Designing a minibinder against HypA

The target is hydrogenase maturation factor HypA from Streptomycetaceae.

Target sequence: MHELSIALSVVEAVEEFAAGYPGERVEEVRLRVGALAGVEAEALDFSFAVVCEGTALAGARLAIEHVPAVVRCRPCEREFAVRPPLDLRCPACGGGSVECASGRELEIAAVVLGTAEGADEREVAGDVPSP

Starting binder sequence: QKELKKLAFKIDALEFIKKNDDKRLRRFVYHIYDFLYFTDDDEEIFRVLERLLKRFKKNKDLREFLQKAKEKFKEFVQ

All structures and outcomes described here are computed predictions, and none has been measured in an experiment.

1. Lys6 to Arg: no change in predicted binding. This position in the binder's first helix makes no lasting contact with the target as either residue, and the swap preserves the positive charge. The starting sequence remains the working design, the best so far and the one on which each new trial is built.

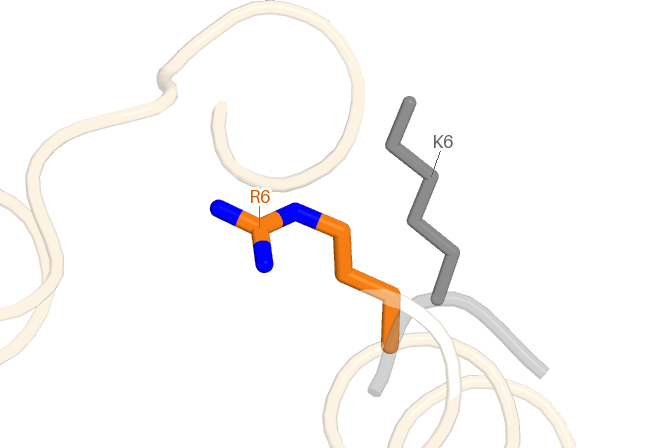
Lys6 to Arg, with the old side chain in gray and the new one in orange; target residues, blue in these close-ups, are too distant to appear here. The close-ups each come from a single predicted structure, whose polar contacts are dashed; the text follows the consensus of the predictions, so the two can differ.

2. The Arg24 to Tyr swap is predicted to reduce affinity for the target sharply. In the binder's second helix, Arg24 rests against target Phe46 and forms a salt bridge, a pairing of opposite charges, with target Glu53. With tyrosine there, the binder cannot be placed reliably on the target. The lost charge, the bulky ring or both could be responsible, and the swap is dropped.

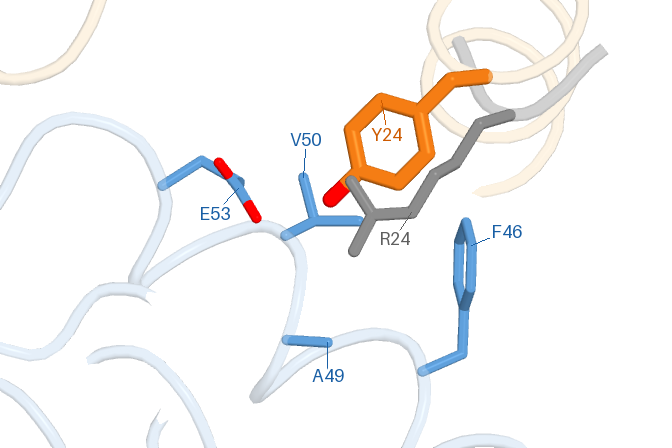
Arg24 to Tyr, beside target Phe46, Ala49, Val50 and Glu53.

3. Ile32 to Val, Phe35 to Trp and Arg55 to Pro together likely make a much looser binder than the working design, as modelled. In the second helix, Ile32 grazes target Leu4, and Phe35 lies against target His2 and Leu4. In the third, Arg55 pairs with target Glu15 and touches target Val51. The variant yields no dependable complex. Proline removes a charge and tends to break helices, but its effect cannot be separated from those of the other swaps. None is kept.

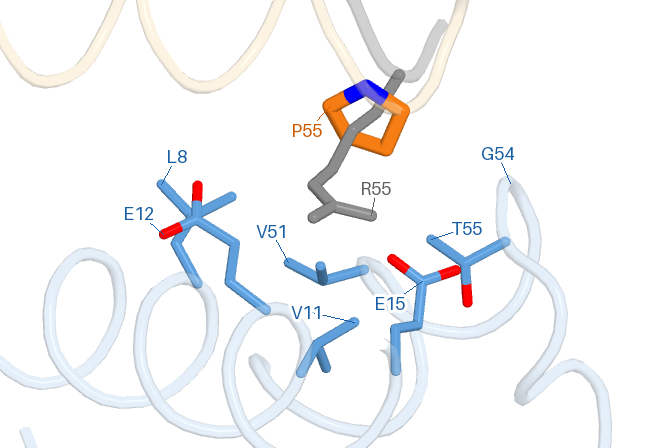
Arg55 to Pro, with nearby target residues including Glu12, Glu15 and Val51.

4. His31 to Glu is likely an improvement in predicted binding. Histidine at this second-helix position touches target Ala43 and Phe46, whereas glutamate retains only the contact with Phe46. No new salt bridge appears, so the contacts do not explain the gain. Glu31 joins the working design.

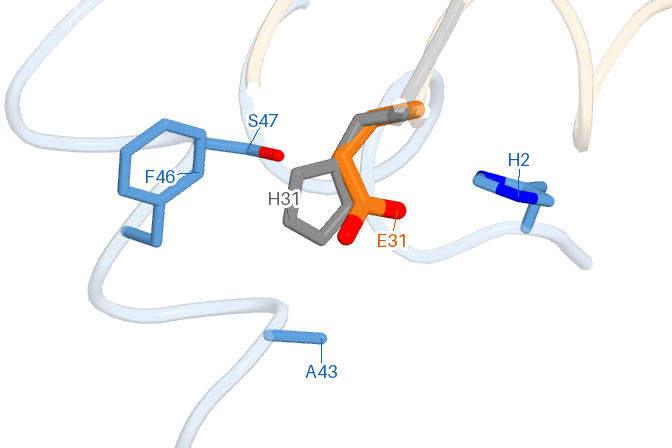
His31 to Glu, near target His2, Ala43, Phe46 and Ser47.

5. Glu31 to Arg with Ile32 to Phe: a far worse binder, by prediction. In the working design, Glu31 leans on target Phe46 and Ile32 now sits against target Leu4. After the swaps, the binder's placement is uncertain. Reversing a charge and enlarging two adjacent side chains may disturb a close fit, although either swap alone might be enough. Glu31 and Ile32 stay.

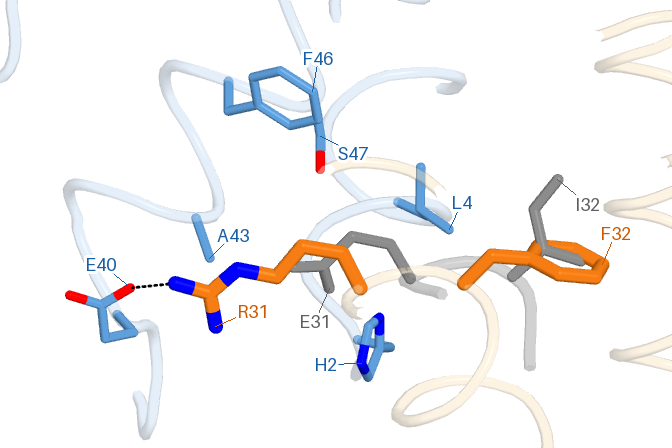
Glu31 to Arg and Ile32 to Phe, with target residues including Leu4, Ala43 and Phe46.

6. The Arg27 to Tyr and Glu44 to Ala swaps greatly reduce computed affinity. Arg27, in the binder's second helix, forms a salt bridge with target Glu42 and lies along target Phe46, while Glu44 in the third helix only brushes target Ser5. No trustworthy arrangement emerges for the variant. Losing the salt bridge is a plausible cause, but this trial does not isolate it. Both swaps are discarded.

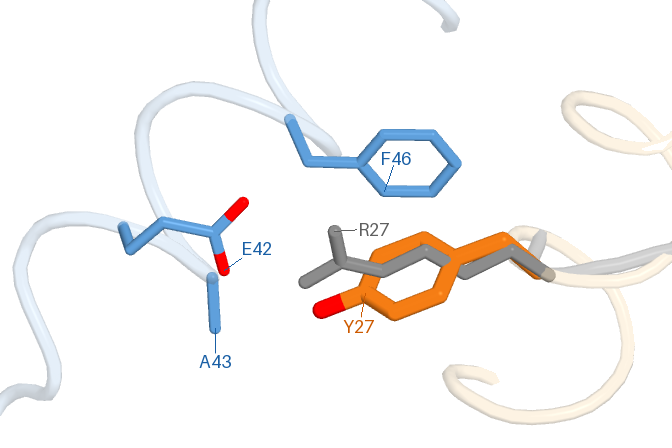
Arg27 to Tyr, overlaid on the working design's pose beside target Glu42, Ala43 and Phe46.

7. Phe28 to Tyr and Phe35 to Tyr are expected to make the binder much looser than the working design. Both rings project from the second helix: Phe28 nestles among target Leu4, Phe46, Val50 and Val51, while Phe35 meets target His2 and Leu4 and has a backbone hydrogen bond with that histidine. The variant has no clear binding position. Tyrosine adds only a hydroxyl, but burying one without a hydrogen-bond partner is costly, which may be the trouble at either site. The phenylalanines remain.

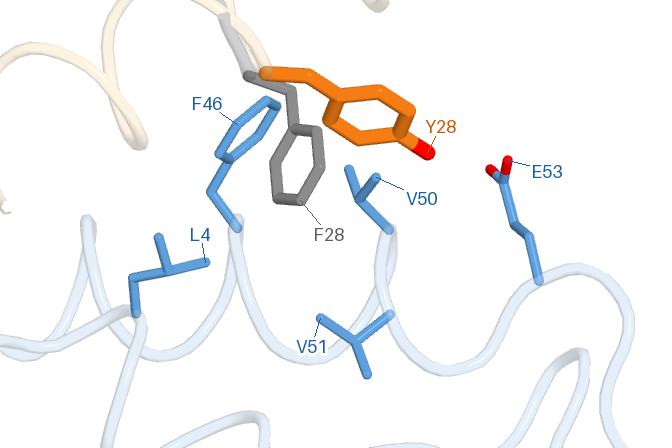
Phe28 to Tyr, overlaid on the working design's pose among target Leu4, Phe46, Val50, Val51 and Glu53.

8. Arg55 to Asn is likely a major setback for modelled binding. In the working design, Arg55 reaches from the third helix to form salt bridges with target Glu12 and Glu15, and it also rests on target Val51. Asparagine is short and uncharged, so it probably cannot serve either role, and this one swap leaves the complex without a credible structure. Arg55 is retained.

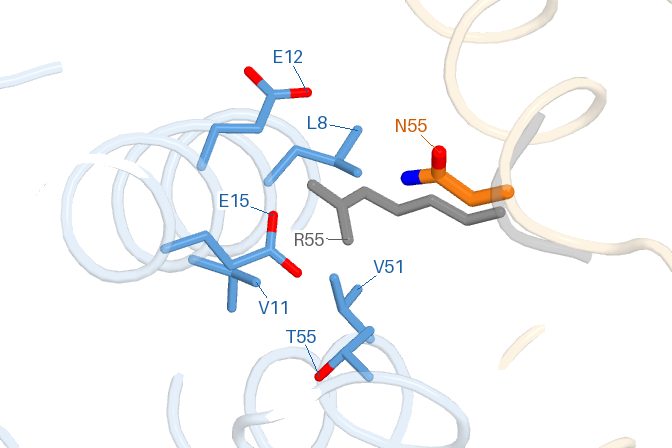
Arg55 to Asn, overlaid on the working design's pose near target residues including Glu12, Glu15 and Val51.

9. Lys23 to Glu with Glu31 to Tyr: a much worse binder in the prediction. Binder position 23, in the second helix, has no regular target contact before or after. Tyr31 keeps the contact that Glu31 makes with target Phe46 and adds target Ala43, much like the original histidine. The contacts offer no clear reason for the loss, and they show that touching more of the target need not help. Neither swap is adopted.

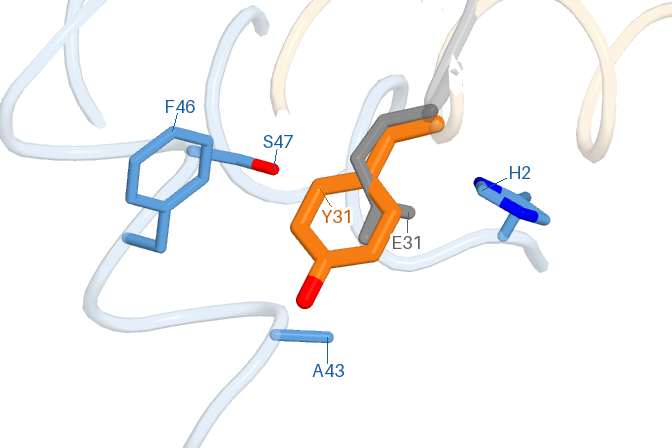
Glu31 to Tyr, near target His2, Ala43, Phe46 and Ser47.

10. The Arg24 to Thr and Glu71 to Ala swaps enhance predicted affinity. By this stage the binder's Arg24 has its salt bridge with target Glu53 but no longer rests on target Phe46. Threonine gives up the bridge and restores contact with that ring. Position 71, in the binder's fourth helix, does not engage the target either way. A compact side chain may suit position 24 better than arginine or the tyrosine of trial 2, though Ala71 could contribute indirectly. Both swaps enter the working design.

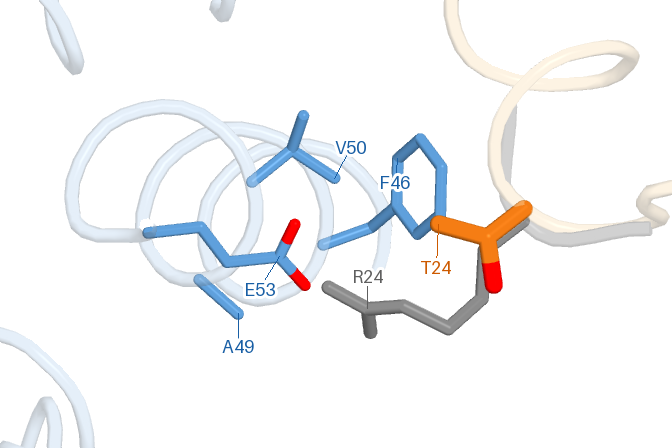
Arg24 to Thr, beside target Phe46, Ala49, Val50 and Glu53.

11. Ile11 to Glu, Asp34 to Arg and Phe38 to Glu are predicted to make the binder tighter than the working design. In the second helix, Arg34 preserves the hydrogen bond that aspartate makes with target His2 and adds a salt bridge with target Glu3. Further along, Phe38 has no lasting target contact, whereas Glu38 lies against target His2 and hydrogen-bonds to it. First-helix position 11 stays out of the interface. Better polar pairing with the start of the target chain probably explains the gain, although no swap is tested alone. All three are carried forward.

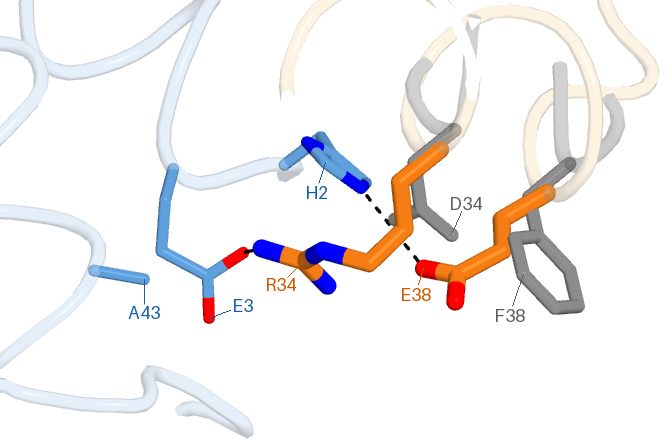
Asp34 to Arg and Phe38 to Glu, with target His2, Glu3 and Ala43.

12. Gln1 to Gly is likely a wash for computed binding. The binder's first residue sits in a loop and has no persistent contact with the target in either form, so removing its side chain presumably costs the interface nothing. The working design keeps Gln1.

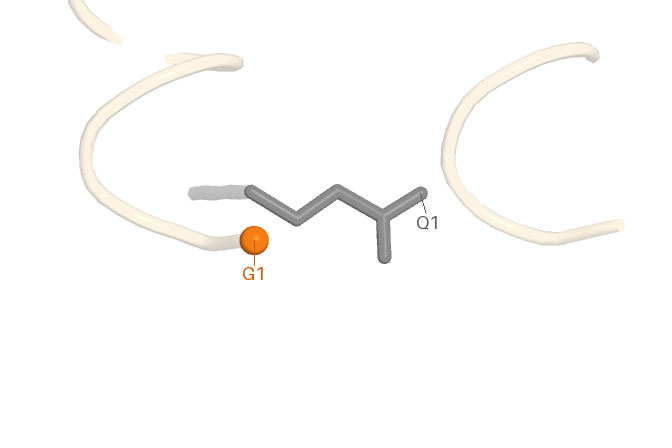
Gln1 to Gly, with no target residue near enough to show.

13. Arg27 to Tyr with Phe28 to Tyr: a far worse binder, as modelled. The binder's Arg27 pairs with target Glu42 and shares target Phe46 with its neighbor Phe28, which also touches target Leu4, Val50 and Val51. The variant finds no convincing seat on the target. Each swap has now appeared in two unfavorable combinations, which suggests that the charge and the nonpolar ring both matter, without proving it for either. The working design is unchanged.

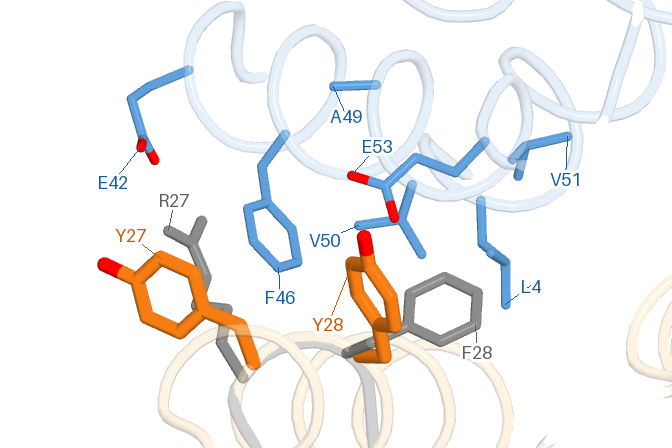
Arg27 to Tyr and Phe28 to Tyr, overlaid on the working design's pose with target residues including Leu4, Glu42, Phe46 and Val50.

14. The Glu31 to Gln, Glu38 to Val and Glu44 to Ala swaps strongly reduce expected affinity. On the binder, Glu31 touches target Phe46, Glu38 hydrogen-bonds to target His2, and Glu44 now hydrogen-bonds to target Ser5 while resting on target Pro131. How the variant would sit is unresolved. Valine and alanine cannot make those side-chain hydrogen bonds, and every swap removes a negative charge, so several causes are possible. All three glutamates stay.

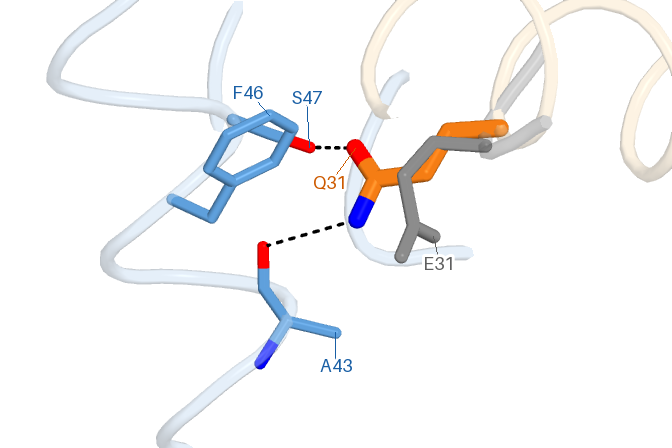
Glu31 to Gln, near target Ala43, Phe46 and Ser47.

15. Glu50 to Asp is predicted to leave the binder neither tighter nor looser than the working design. The swap shortens an acidic side chain in the third helix, and neither version engages the target. Nearby, the binder's Arg47 settles against target Pro131, with no evident benefit. The swap is not kept.

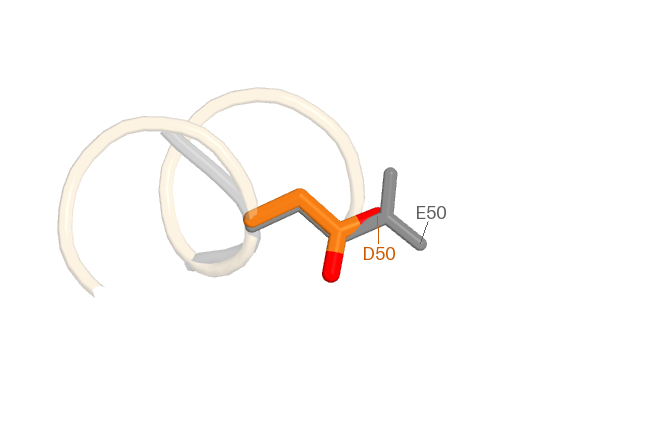
Glu50 to Asp, with no target residue within drawing range.

16. Lys5 to Ala with Arg47 to Gln is likely a wash in predicted affinity. Position 5 in the binder's first helix has no stable target contact, and position 47 in the third only skims target Pro131, whether as arginine or glutamine. Neither positive charge has a salt-bridge partner on the target, which may be why both seem dispensable. The working design stays as it is.

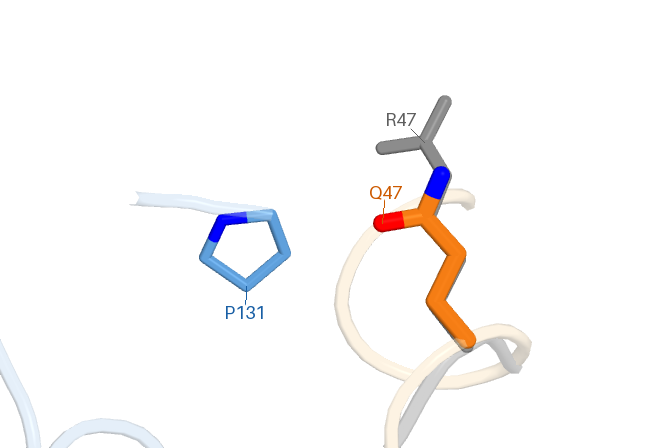
Arg47 to Gln, beside target Pro131.

17. Ala69 to Ser: no appreciable change in modelled binding. This fourth-helix position lies outside the interface with either side chain. Elsewhere, the binder's Val48 loses its contact with target Leu8, which hints that this particular contact is not essential. Ala69 is retained.

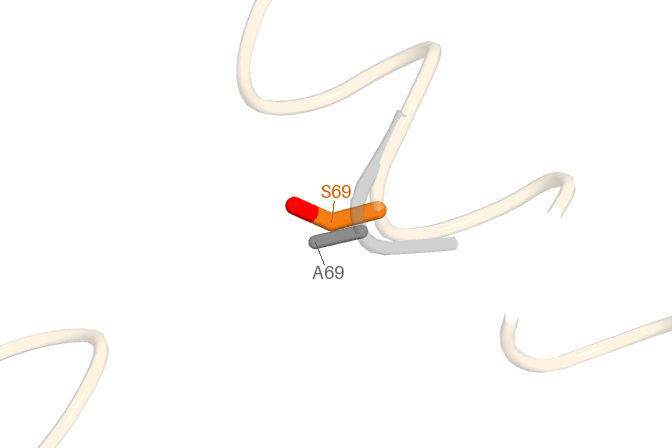
Ala69 to Ser, with no target residue close enough to appear.

18. The Val48 to Met, Arg55 to Gln and Phe56 to Ile swaps are predicted to reduce affinity severely. All lie in the binder's third helix, where Val48 meets target Leu8, Arg55 pairs with target Glu15 and touches target Val51, and Phe56 rests on target Val50. The variant gives no reliable bound structure. Given trial 8, losing the arginine could be enough, though reshaping the two hydrophobic side chains may add to the damage. The swaps are set aside.

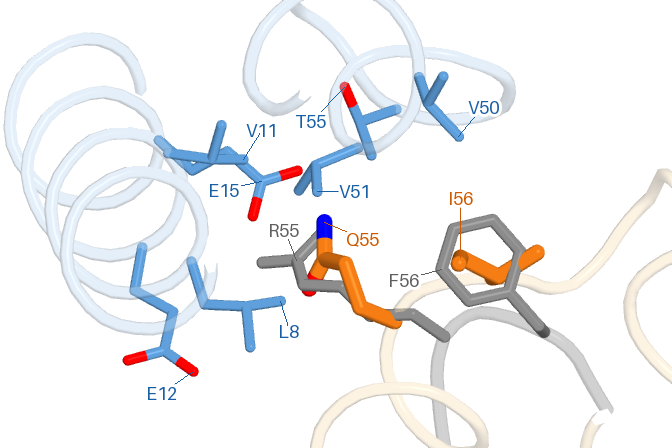
Arg55 to Gln and Phe56 to Ile, with target residues including Leu8, Glu15, Val50 and Val51.

19. Asp21 to Ser and Lys23 to Pro are expected to make the binder neither tighter nor looser than the working design. Binder position 21 is in a loop and position 23 is near the start of the second helix, and neither holds a target contact before or after. Proline is often tolerated in a helix's first turn, which may explain its mildness here. Neither swap is carried forward.

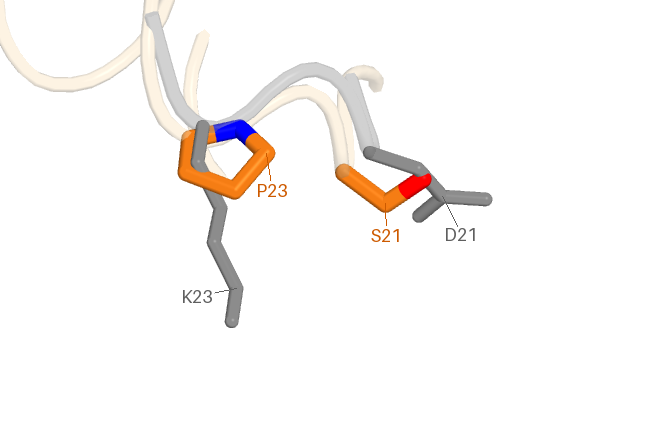
Asp21 to Ser and Lys23 to Pro, with no target residue near enough to draw.

The best design overall is the one reached in trial 11, and its predicted binding is far better than that of the start, with a confidently modelled interface. It carries Ile11 to Glu, Arg24 to Thr, His31 to Glu, Asp34 to Arg, Phe38 to Glu and Glu71 to Ala.

Final binder sequence: QKELKKLAFKEDALEFIKKNDDKTLRRFVYEIYRFLYETDDDEEIFRVLERLLKRFKKNKDLREFLQKAKAKFKEFVQ

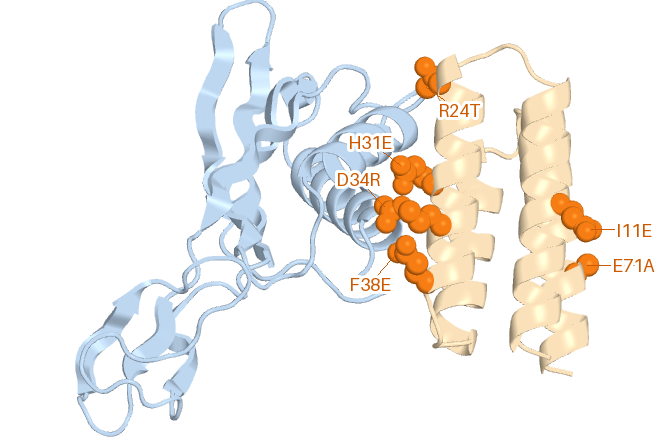
The final complex, with the target in pale blue, the binder in pale orange and the side chains that differ from the start as orange spheres.

Against HypA, the predictions favor a binder whose second and third helices cover a hydrophobic patch formed by target Leu4, Leu8, Phe46, Val50 and Val51. The binder does this with nonpolar rings at Phe28, Phe35 and Phe56 and aliphatic side chains at Ile32, Val48 and Leu52. Beside target Phe46, the preferred binder residues are a compact threonine at 24 and glutamate at 31. The glutamate is the only gain traced to a single swap, although its contacts do not reveal why it helps.

Around that patch, the predictions favor long, positively charged side chains opposite the target's glutamates. Binder Arg27, Arg34, Arg51 and Arg55 pair with target Glu42, Glu3, Glu12 and Glu15, respectively, and the evidence is most direct for Arg55. A salt bridge is not always required, since the one at binder position 24 is given up in a favorable trial. Hydrogen-bonding side chains complete the rim, with binder Arg34 and Glu38 meeting target His2, binder Glu44 meeting target Ser5, and binder Arg51 meeting target Ser9.

The predictions argue against removing the binder's Arg55 or placing tyrosine at its position 24. On the weaker evidence of combined swaps, they also discourage tyrosine at binder positions 27 and 28, larger or more polar rings at 35, reshaping Ile32, and replacing the glutamates at 31, 38 and 44. Trials confined to positions with little or no target contact leave predicted binding about the same, so the priority is a well-fitted hydrophobic center with complementary charges and hydrogen bonds at its edge.